Reading an antibody interface with a family I36 peptidase inhibitor

The starting design is an antibody Fv that sits across several strands of its target, a protein of peptidase inhibitor family I36, and the loops beside them. The structures are computed, and every verdict on binding is drawn from them rather than from an experiment.

Target sequence: MFIPRTKIRGAATAAAMAATLIGLGAGTAGAADWPPLQEGGYLYAGSNGSGTVTAVDLDDLGTCHTPSRASLSIQIVSGSRSVVVYSGAGCTGASWASGSLAQSNLPWAALSYRVVPA

Starting design: VH: QVQLVQSGAEVKKPGSSVKVSCKASGGSIRRTGVSWVRQAPGQGLEWMGWIAPAFGKTNYAQKFQGRVIITADESSNTAYMELNSLKSEDTAVYYCAKPPEPPSEDDISLSRNGLAIWGQGTMVTVSS VL: DIVLTQTPLSLPVSLGDQASISCRSSQSLDDYYGITYLHWYLQKPGQSPKLLIYKVSNRASGVPDRFSGSGSGTDFTLKISRVEAEDLGVYFCSQTTLNLRTTFGAGTKLELK

Predicted complex (target, then binder):
């Protein structure tokens, strides 16, 4: 058992919200195990799903978001949505699309993102 | 390297079902998923669907919705495709295929870079 | 689903010729926030398909540089600068959506005159 998490339950948006990645600091197989996959889109400030989490509103199509922190990794479990991340703020620079199902470290630090149909 | 080995040829009667296996070695079906593609004699390639075991998700081509069931057993690293209510038109070679492995062991990516790895194909003949 | 139309369906050539195969999609595959997932496969007689070009223009591992892909929007082309005997077979274009739904063109048979 590991991971620090904070949960906020809202009405029916993403399947889960906001990090509880509670500083368990527990050692286990694999040094920095990813959080469990769950429905929704999640951008992480650290590698391997670590650090501050941005819960992505997958129903907010096309809007560019520039969070206060860059993201280094992503988890997404969706049937109909993809996240496009950008190397620059305001959805500028190089881009990378997650697709509807991914757990990955990003190819570079992402400063902004938007949601597109998958 | 990564290989997909499929079960052997089958001869089936109309109305029956077939279940084809696809065992991966040198790579993981959990990390990339598996697609199924068929090819009737003398015809082109027809995508049937895929499974993403890590995500608990499947997706089927509309033509096969309701007749195809794609499953995976991660412990044996084997995917399965079952096609029910067989008709003579289902006579085809059935392939499993997958994208390449992600570079990091921690990544689970259903890469869209094409199906780089193919099984040898399984001939299924449906005849009375 | 997206329909891919290949032309020609049969392409007779002599060894050493240049060859060009067209793939047209029913909808734009343009870089919609990122990447165009248009791929090419070669299937030699009696063999499984083999990935040749991915994402329009990237050669798969081991594919000779006489193969090149290009295109955007709805129109894509595979070119072979000098056809060799091992290039004979059926070429399929394919597209994959961001949720991994795939379609194939009907194929183009590259064959000797």
């Amino acid at each position: 058992m590991f991971i620090p998490r904070t949960k906020i339950r809202g009405a029916a948006t993403a399947a889960a919200m906001a990090a509880t990645l509670i500083g368990l600091g527990a050692g286990t197989a694999g040094a920095a195990d990813w959080p469990p996959l769950q429905e929704g889109g999640y951008l992480y400030a650290g590698s391997n799903g670590s650090g501050t989490v941005t819960a992505v509103d997958l129903d907010d199509l096309g809007t560019c978001h520039t969070p206060s922190r860059a993201s280094l990794s992503i988890q997404i479990v969706s049937g109909s949505r993809s996240v496009v991340v950008y190397s620059g703020a305001g959805c500028t620079g190089a881009s990378w699309a997650s697709g509807s199902l991914a757990q990955s470290n990003l190819p570079w630090a992402a400063l902004s993102y938007r949601v597109v149909p998958a | 390297q990564v290989q997909l080995v499929q079960s052997g040829a089958e001869v089936k009667k109309p109305g029956s079902s077939v279940k084809v296996s696809c065992k991966a070695s040198g790579g993981s079906i959990r990390r990339t998923g598996v697609s199924w593609v068929r090819q009737a004699p003398g015809q082109g390639l027809e995508w049937m669907g895929w499974i993403a075991p890590a995500f608990g998700k499947t997706n089927y081509a509309q033509k096969f919705q309701g007749r195809v069931i794609i499953t995976a057993d991660e412990s044996s690293n084997t995917a399965y495709m079952e096609l029910n209510s067989l008709k003579s038109e289902d006579t085809a070679v059935y392939y499993c295929a997958k994208p390449p492995e992600p570079p990091s062991e921690d990544d689970i990516s259903l890469s869209r870079n094409g199906l780089a790895i193919w099984g040898q194909g399984t001939m299924v003949t449906v005849s009375s | 689903d997206i329909v891919l139309t290949q032309t020609p369906l049969s392409l007779p050539v002599s060894l050493g010729d240049q060859a060009s195969i067209s793939c047209r999609s029913s909808q734009s595959l343009d870089d919609y926030y990122g990447i165009t997932y248009l791929h090419w496969y070669l299937q030699k007689p009696g063999q499984s398909p083999k990935l040749l070009i991915y994402k329009v223009s990237n050669r798969a591992s081991g594919v000779p540089d006489r193969f090149s892909g290009s295109g955007s929007g709805t129109d894509f082309t595979l070119k072979i600068s000098r056809v060799e005997a091992e290039d004979l077979g059926v070429y399929f274009c394919s597209q994959t959506t961001l949720n991994l739904r795939t379609t194939f063109g009907a194929g183009t048979k590259l064959e000797l005159k």

Residues are numbered sequentially along each chain, not by an antibody scheme. H: marks the heavy chain, L: marks the light chain, and target residues have no prefix.

CDR-H2 gathers around Leu101 with H:Trp50, H:Phe55 and H:Lys57. CDR-H3 runs along Gln103 to Asn105, where H:Ile108 pairs its backbone with Gln103. CDR-L1 rests on Val84, Val116 and Pro117, while CDR-L3 reaches Ser82, Ser100 and Ala118. Each step mutates the reference, meaning the best design so far, and is judged against it.

1. L:Asn99, in CDR-L3, lies against Ala118 at the target's C-terminus. Would the L:N99L variant bind better or worse than the reference? Worse, the prediction says, so the starting design stays. The leucine touches Gly79 in place of Ala118. It is similar in size to asparagine but has no amide, and this loop-lined site probably prefers a side chain that can hydrogen bond.

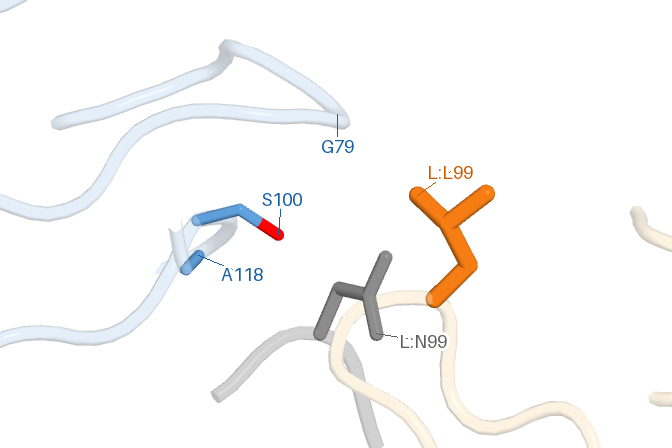
L:N99L is shown near Gly79, Ser100 and Ala118, with the old side chain in gray, the new one in orange and target residues in blue. The close-ups each come from a single predicted structure, whose polar contacts are dashed; the text follows the consensus of the predictions, so the two can differ.

2. H:Lys57, in CDR-H2, forms a salt bridge with Glu39 and leans on Leu101. How does H:K57L change affinity for the target? It is predicted to lower it sharply, and the mutation is dropped. The variant cannot be placed reliably on the target, so there are no new contacts to read. Leucine can supply a greasy surface but no charge, which suggests that the pairing with Glu39 matters.

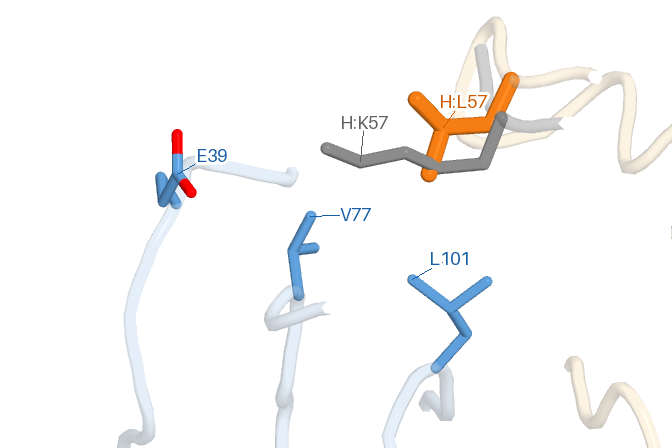
H:K57L is shown with Glu39, Val77 and Leu101.

3. Nearby, H:Phe55 nestles among Leu37, Val77, Leu101 and Ala102. Could H:F55W boost binding? No, modelled binding falls steeply, and phenylalanine stays. No trustworthy arrangement of the complex emerges. These nonpolar residues may form a pocket that fits a single ring and leaves too little room for tryptophan's fused pair.

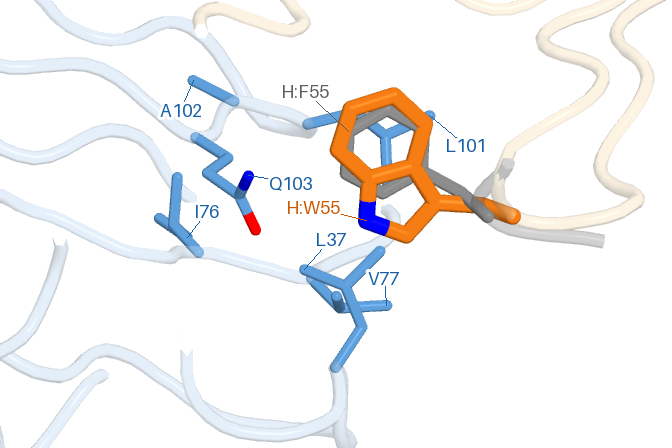
H:F55W is shown among Leu37, Val77, Leu101 and Ala102.

4. H:F55Y keeps the ring that touches those same residues and adds a hydroxyl at its tip. Would this variant bind better or worse than the reference? Far worse, as computed, and it is set aside. Its position on the target is again uncertain. Both replacements add bulk and a polar group, so the pocket seems to be snug, intolerant of polarity, or both.

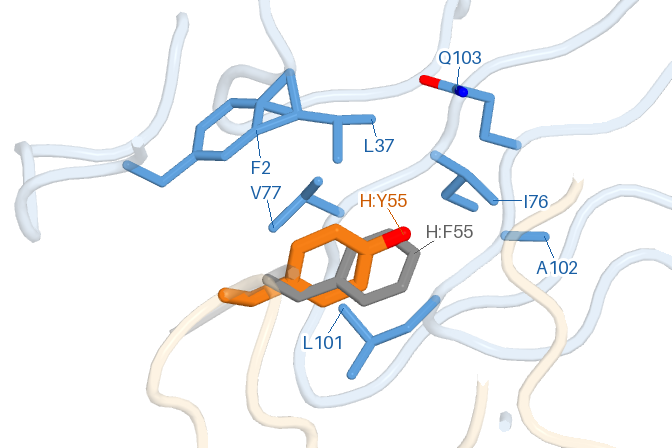
H:F55Y is shown with Leu37, Ile76, Val77, Leu101 and Ala102.

5. L:Tyr32, in CDR-L1, lies on Val116 and Pro117. How does L:Y32F change affinity? It is expected to raise it, and this variant becomes the reference. Phenylalanine keeps the contact with Val116 but no longer rests on Pro117. A plain ring may suit this nonpolar patch, where the hydroxyl had no evident partner, though the contacts alone do not account for the gain.

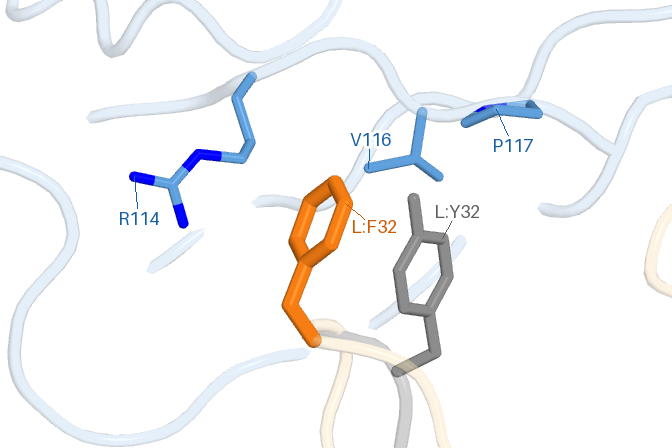
L:Y32F is shown beside Arg114, Val116 and Pro117.

6. In the reference, H:Asp106 of CDR-H3 only grazes Trp34, Asn48 and Gln103, while H:Arg112 hydrogen bonds to the backbone of Ala97 and Ser98. L:Leu98 of CDR-L3 sits against Ser82, Gly99 and Ala118 and pairs its backbone with Ser100. Could H:D106W, H:R112L and L:L98S together boost binding? No, they are predicted to reduce it, and none is kept. H:Trp106 lies on Ala32 and Trp34 and bonds through its backbone to Gln103, but H:Leu112 merely brushes Gly99, and L:Ser98 retains only Ala118. The lost hydrogen bonds and packing plausibly outweigh the additions, although no single mutation can be blamed.

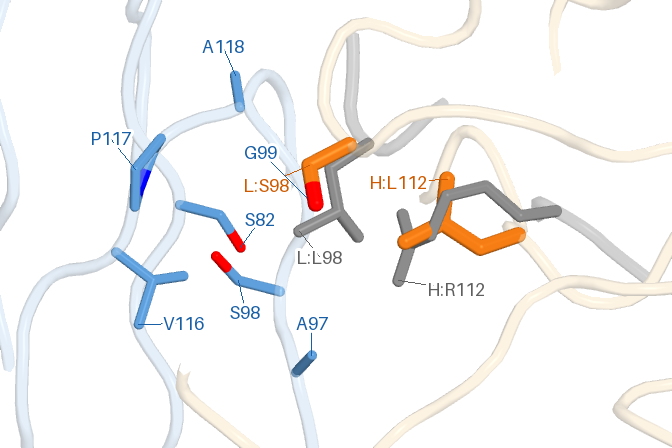
L:L98S and H:R112L are shown with Ser82, Ala97, Ser98, Gly99 and Ala118.

7. H:Ala52, in CDR-H2, has slight contact with Leu101. Would the H:A52P variant bind better or worse than the reference? The prediction is much worse, so alanine remains. The variant finds no dependable fit on the target. Proline restricts the backbone and here lands next to H:Pro53, so it may distort the loop that presents H:Phe55 and H:Lys57.

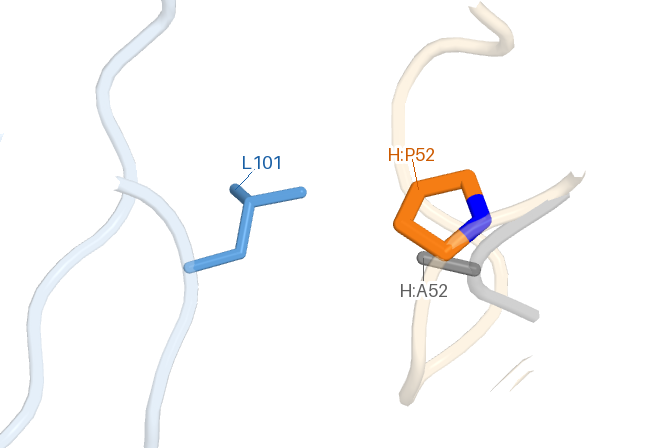
H:A52P is shown near Leu101, with the variant laid onto the earlier design's pose.

8. H:Leu110 of CDR-H3 rests on Leu101, H:Arg112 bonds to the backbone of Ala97 and Ser98, and L:Tyr33 of CDR-L1 covers Val84 and Val116. How does the combination of H:L110I, H:R112Y and L:Y33T change affinity? It is computed to leave it about the same, and the reference stands. H:Ile110 still meets Leu101, while H:Tyr112 lies on Gly99 and bonds to the Ser100 backbone. L:Thr33 keeps Val84, gives up Val116 and makes a backbone hydrogen bond to Ser95, and L:Leu98 gains one to Ser100. Gains and losses may simply cancel.

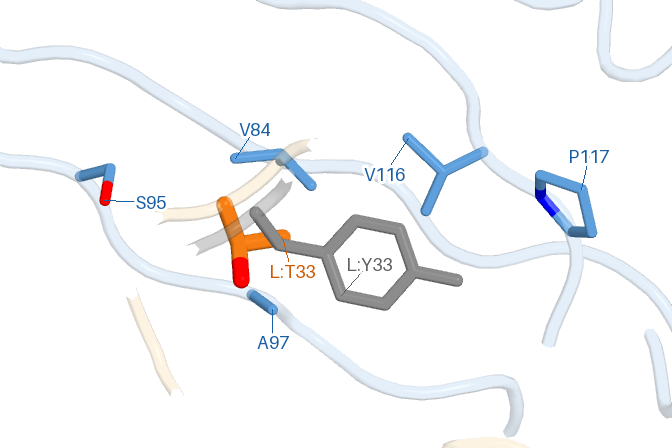
L:Y33T is shown with Val84, Ser95, Ala97 and Val116.

9. H:K57Y puts an aromatic ring in place of the lysine that pairs with Glu39 and touches Leu101. Could it boost binding? No, predicted binding weakens, and lysine stays. Tyrosine hydrogen bonds to Glu39 and spreads over Val77, Ser78, Gly79 and Leu101, yet this broader contact does not make up for what is lost. Lysine ranking above tyrosine, with leucine far behind, suggests that Glu39 wants a polar partner, preferably a positively charged one.

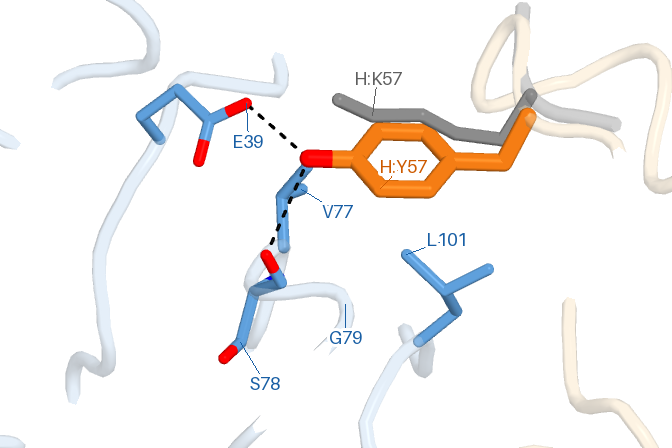
H:K57Y is shown with Glu39, Val77, Ser78, Gly79 and Leu101.

10. L:N99F replaces the CDR-L3 asparagine that sits against Ala118. Would this variant bind better or worse than the reference? Far worse in the model, and it is discarded. The ring lies on Gly79 and Ser80. Elsewhere, H:Arg112 loses its bonds to Ala97 and Ser98, and L:Tyr33 trades Val116 for Ala97. Like leucine, phenylalanine cannot offer the amide's hydrogen bonds, and its greater bulk probably disturbs neighboring contacts too.

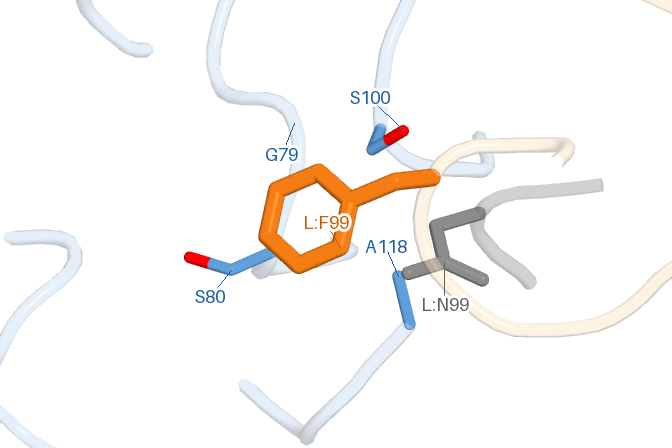
L:N99F is shown with Gly79, Ser80, Ser100 and Ala118.

11. H:Asp107, in CDR-H3, sits against Ser104 and hydrogen bonds both to it and to the Asn105 backbone. How does H:D107H change affinity? It is predicted to lower it greatly, so aspartate is retained. Histidine still touches Ser104 and bonds to the Asn105 backbone, but the hydrogen bond to Ser104 disappears, as do those from H:Arg112 to Ala97 and Ser98. A compact carboxylate likely satisfies this site, and steadies the loop, in a way the larger ring cannot.

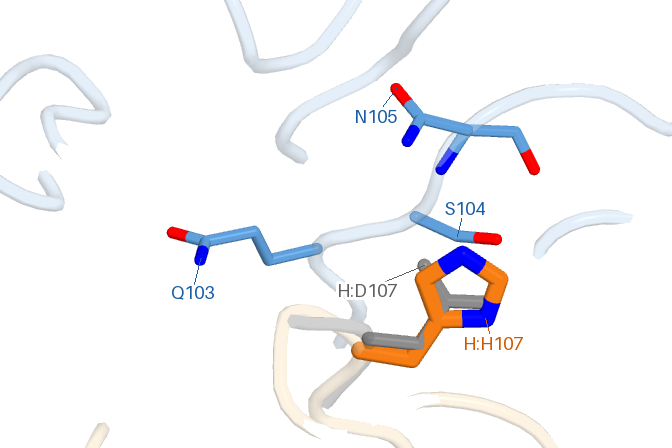
H:D107H is shown along Gln103, Ser104 and Asn105.

12. Next door, H:Asp106 makes only glancing contact with Trp34, Asn48 and Gln103. Could H:D106G boost binding? Yes, the prediction improves, and the variant becomes the reference. Glycine hydrogen bonds through its backbone to Trp34 and Gln103, and L:Tyr33 regains a backbone bond to Ser95 seen in the starting design. Removing a little-used charged side chain probably lets the main chain settle against the target.

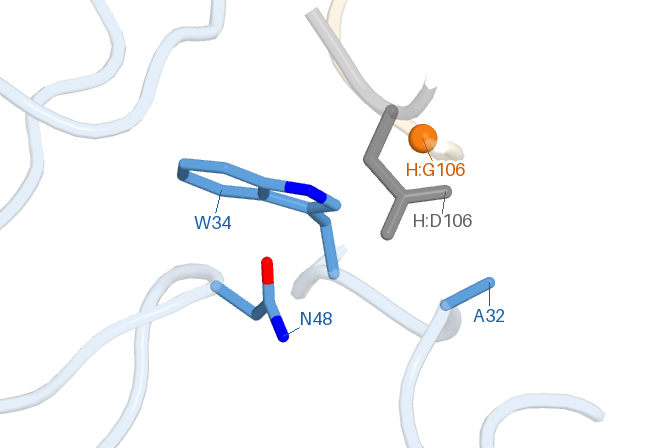
H:D106G is shown with Ala32, Trp34 and Asn48.

13. In CDR-H3, H:Ser104 hydrogen bonds to Asn105, while H:Glu105 has no lasting contact with the target. In CDR-L1, L:Ile35 skims Ser95, Trp96 and Ala97. Would a variant with H:S104D, H:E105R and L:I35P bind better or worse than the reference? Better, as predicted, and all three are carried forward. H:Asp104 keeps the bond to Asn105, and neither H:Arg105 nor L:Pro35 holds steadily to the target. L:Tyr33 gains a backbone pairing with Trp96, while H:Arg112 loses its bond to Ser98. Proline may shape CDR-L1 for that pairing, but the credit cannot be divided among the mutations.

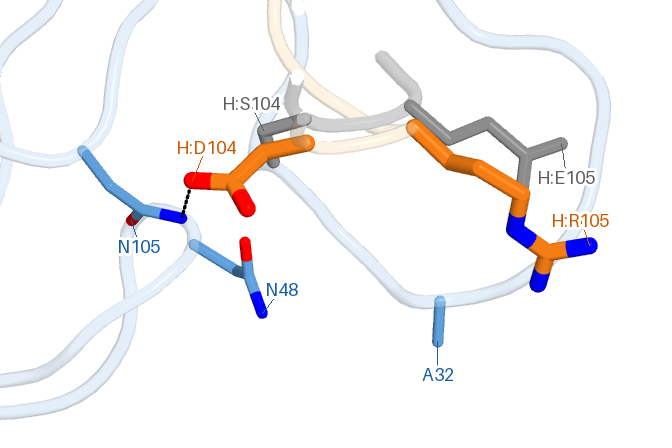
H:S104D and H:E105R are shown with Ala32, Asn48 and Asn105.

14. H:Ala52 lightly touches Leu101, H:Leu110 rests against it, and L:Gly34 of CDR-L1 just reaches Ser95. How do H:A52G, H:L110R and L:G34K together change affinity? Computed affinity drops a long way, and the reference is unchanged. H:Gly52 still grazes Leu101 and L:Lys34 brushes Ser95 and Trp96, but H:Arg110 makes no stable contact. The binder shifts: H:Pro53 moves onto Leu101, H:Phe55 leaves Leu101 and Ala102, and H:Lys57 also leaves Leu101. A charge beside this nonpolar residue or a looser CDR-H2 could be responsible, but neither is tested alone.

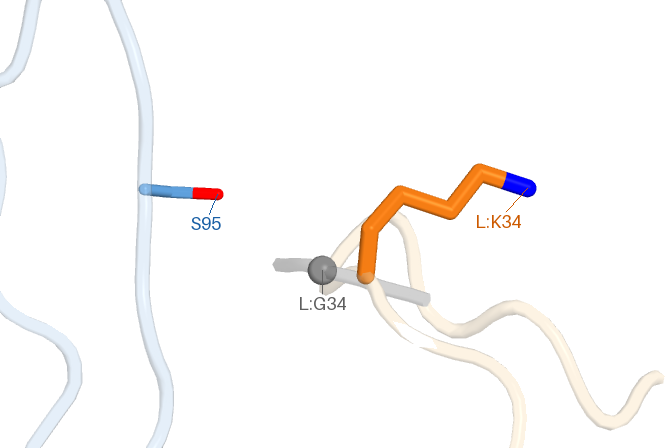
L:G34K is shown next to Ser95.

The best design overall is the reference from step 13, carrying L:Y32F, L:I35P, H:S104D, H:E105R and H:D106G. It is predicted to bind far better than the starting design, and its interface is modelled with confidence.

Final design: VH: QVQLVQSGAEVKKPGSSVKVSCKASGGSIRRTGVSWVRQAPGQGLEWMGWIAPAFGKTNYAQKFQGRVIITADESSNTAYMELNSLKSEDTAVYYCAKPPEPPDRGDISLSRNGLAIWGQGTMVTVSS VL: DIVLTQTPLSLPVSLGDQASISCRSSQSLDDFYGPTYLHWYLQKPGQSPKLLIYKVSNRASGVPDRFSGSGSGTDFTLKISRVEAEDLGVYFCSQTTLNLRTTFGAGTKLELK

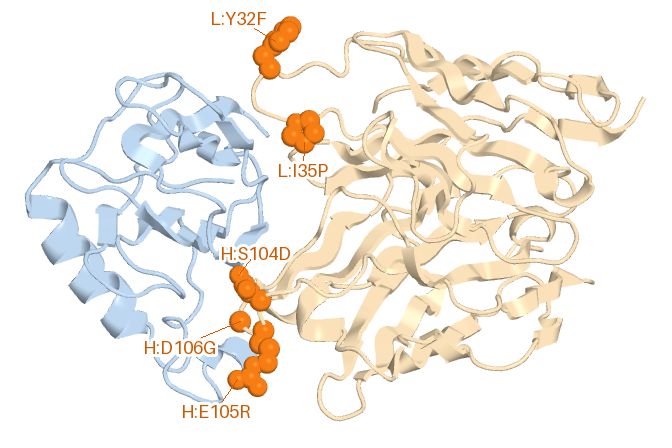
The whole final complex is shown with the target in pale blue, the binder in pale orange and the side chains that differ from the start as orange spheres.

What does this target want from a binder? The predictions favor nonpolar cover around Leu101, supplied in the final design by H:Trp50, H:Phe55, H:Leu110 and L:Leu100. They favor phenylalanine at H:55, lysine at H:57 to meet Glu39, and aspartate at H:107 for Ser104 and Asn105. At L:99 they favor asparagine, which in the final model hydrogen bonds to Ser100 and the Gly79 backbone. Phenylalanine is preferred over tyrosine at L:32, and glycine over aspartate at H:106. Backbone hydrogen bonds hold much of the rest, joining H:Gly106 to Trp34 and Gln103, H:Ile108 to Gln103, L:Leu98 to Ser100, and L:Tyr33 to the stretch from Ser95 to Ala97.

The predictions argue against enlarging the ring at H:55, removing the charge at H:57, or placing proline at H:52, histidine at H:107 or a greasy side chain at L:99. More tentatively, since the evidence comes from combined mutations, they favor keeping charge away from H:110.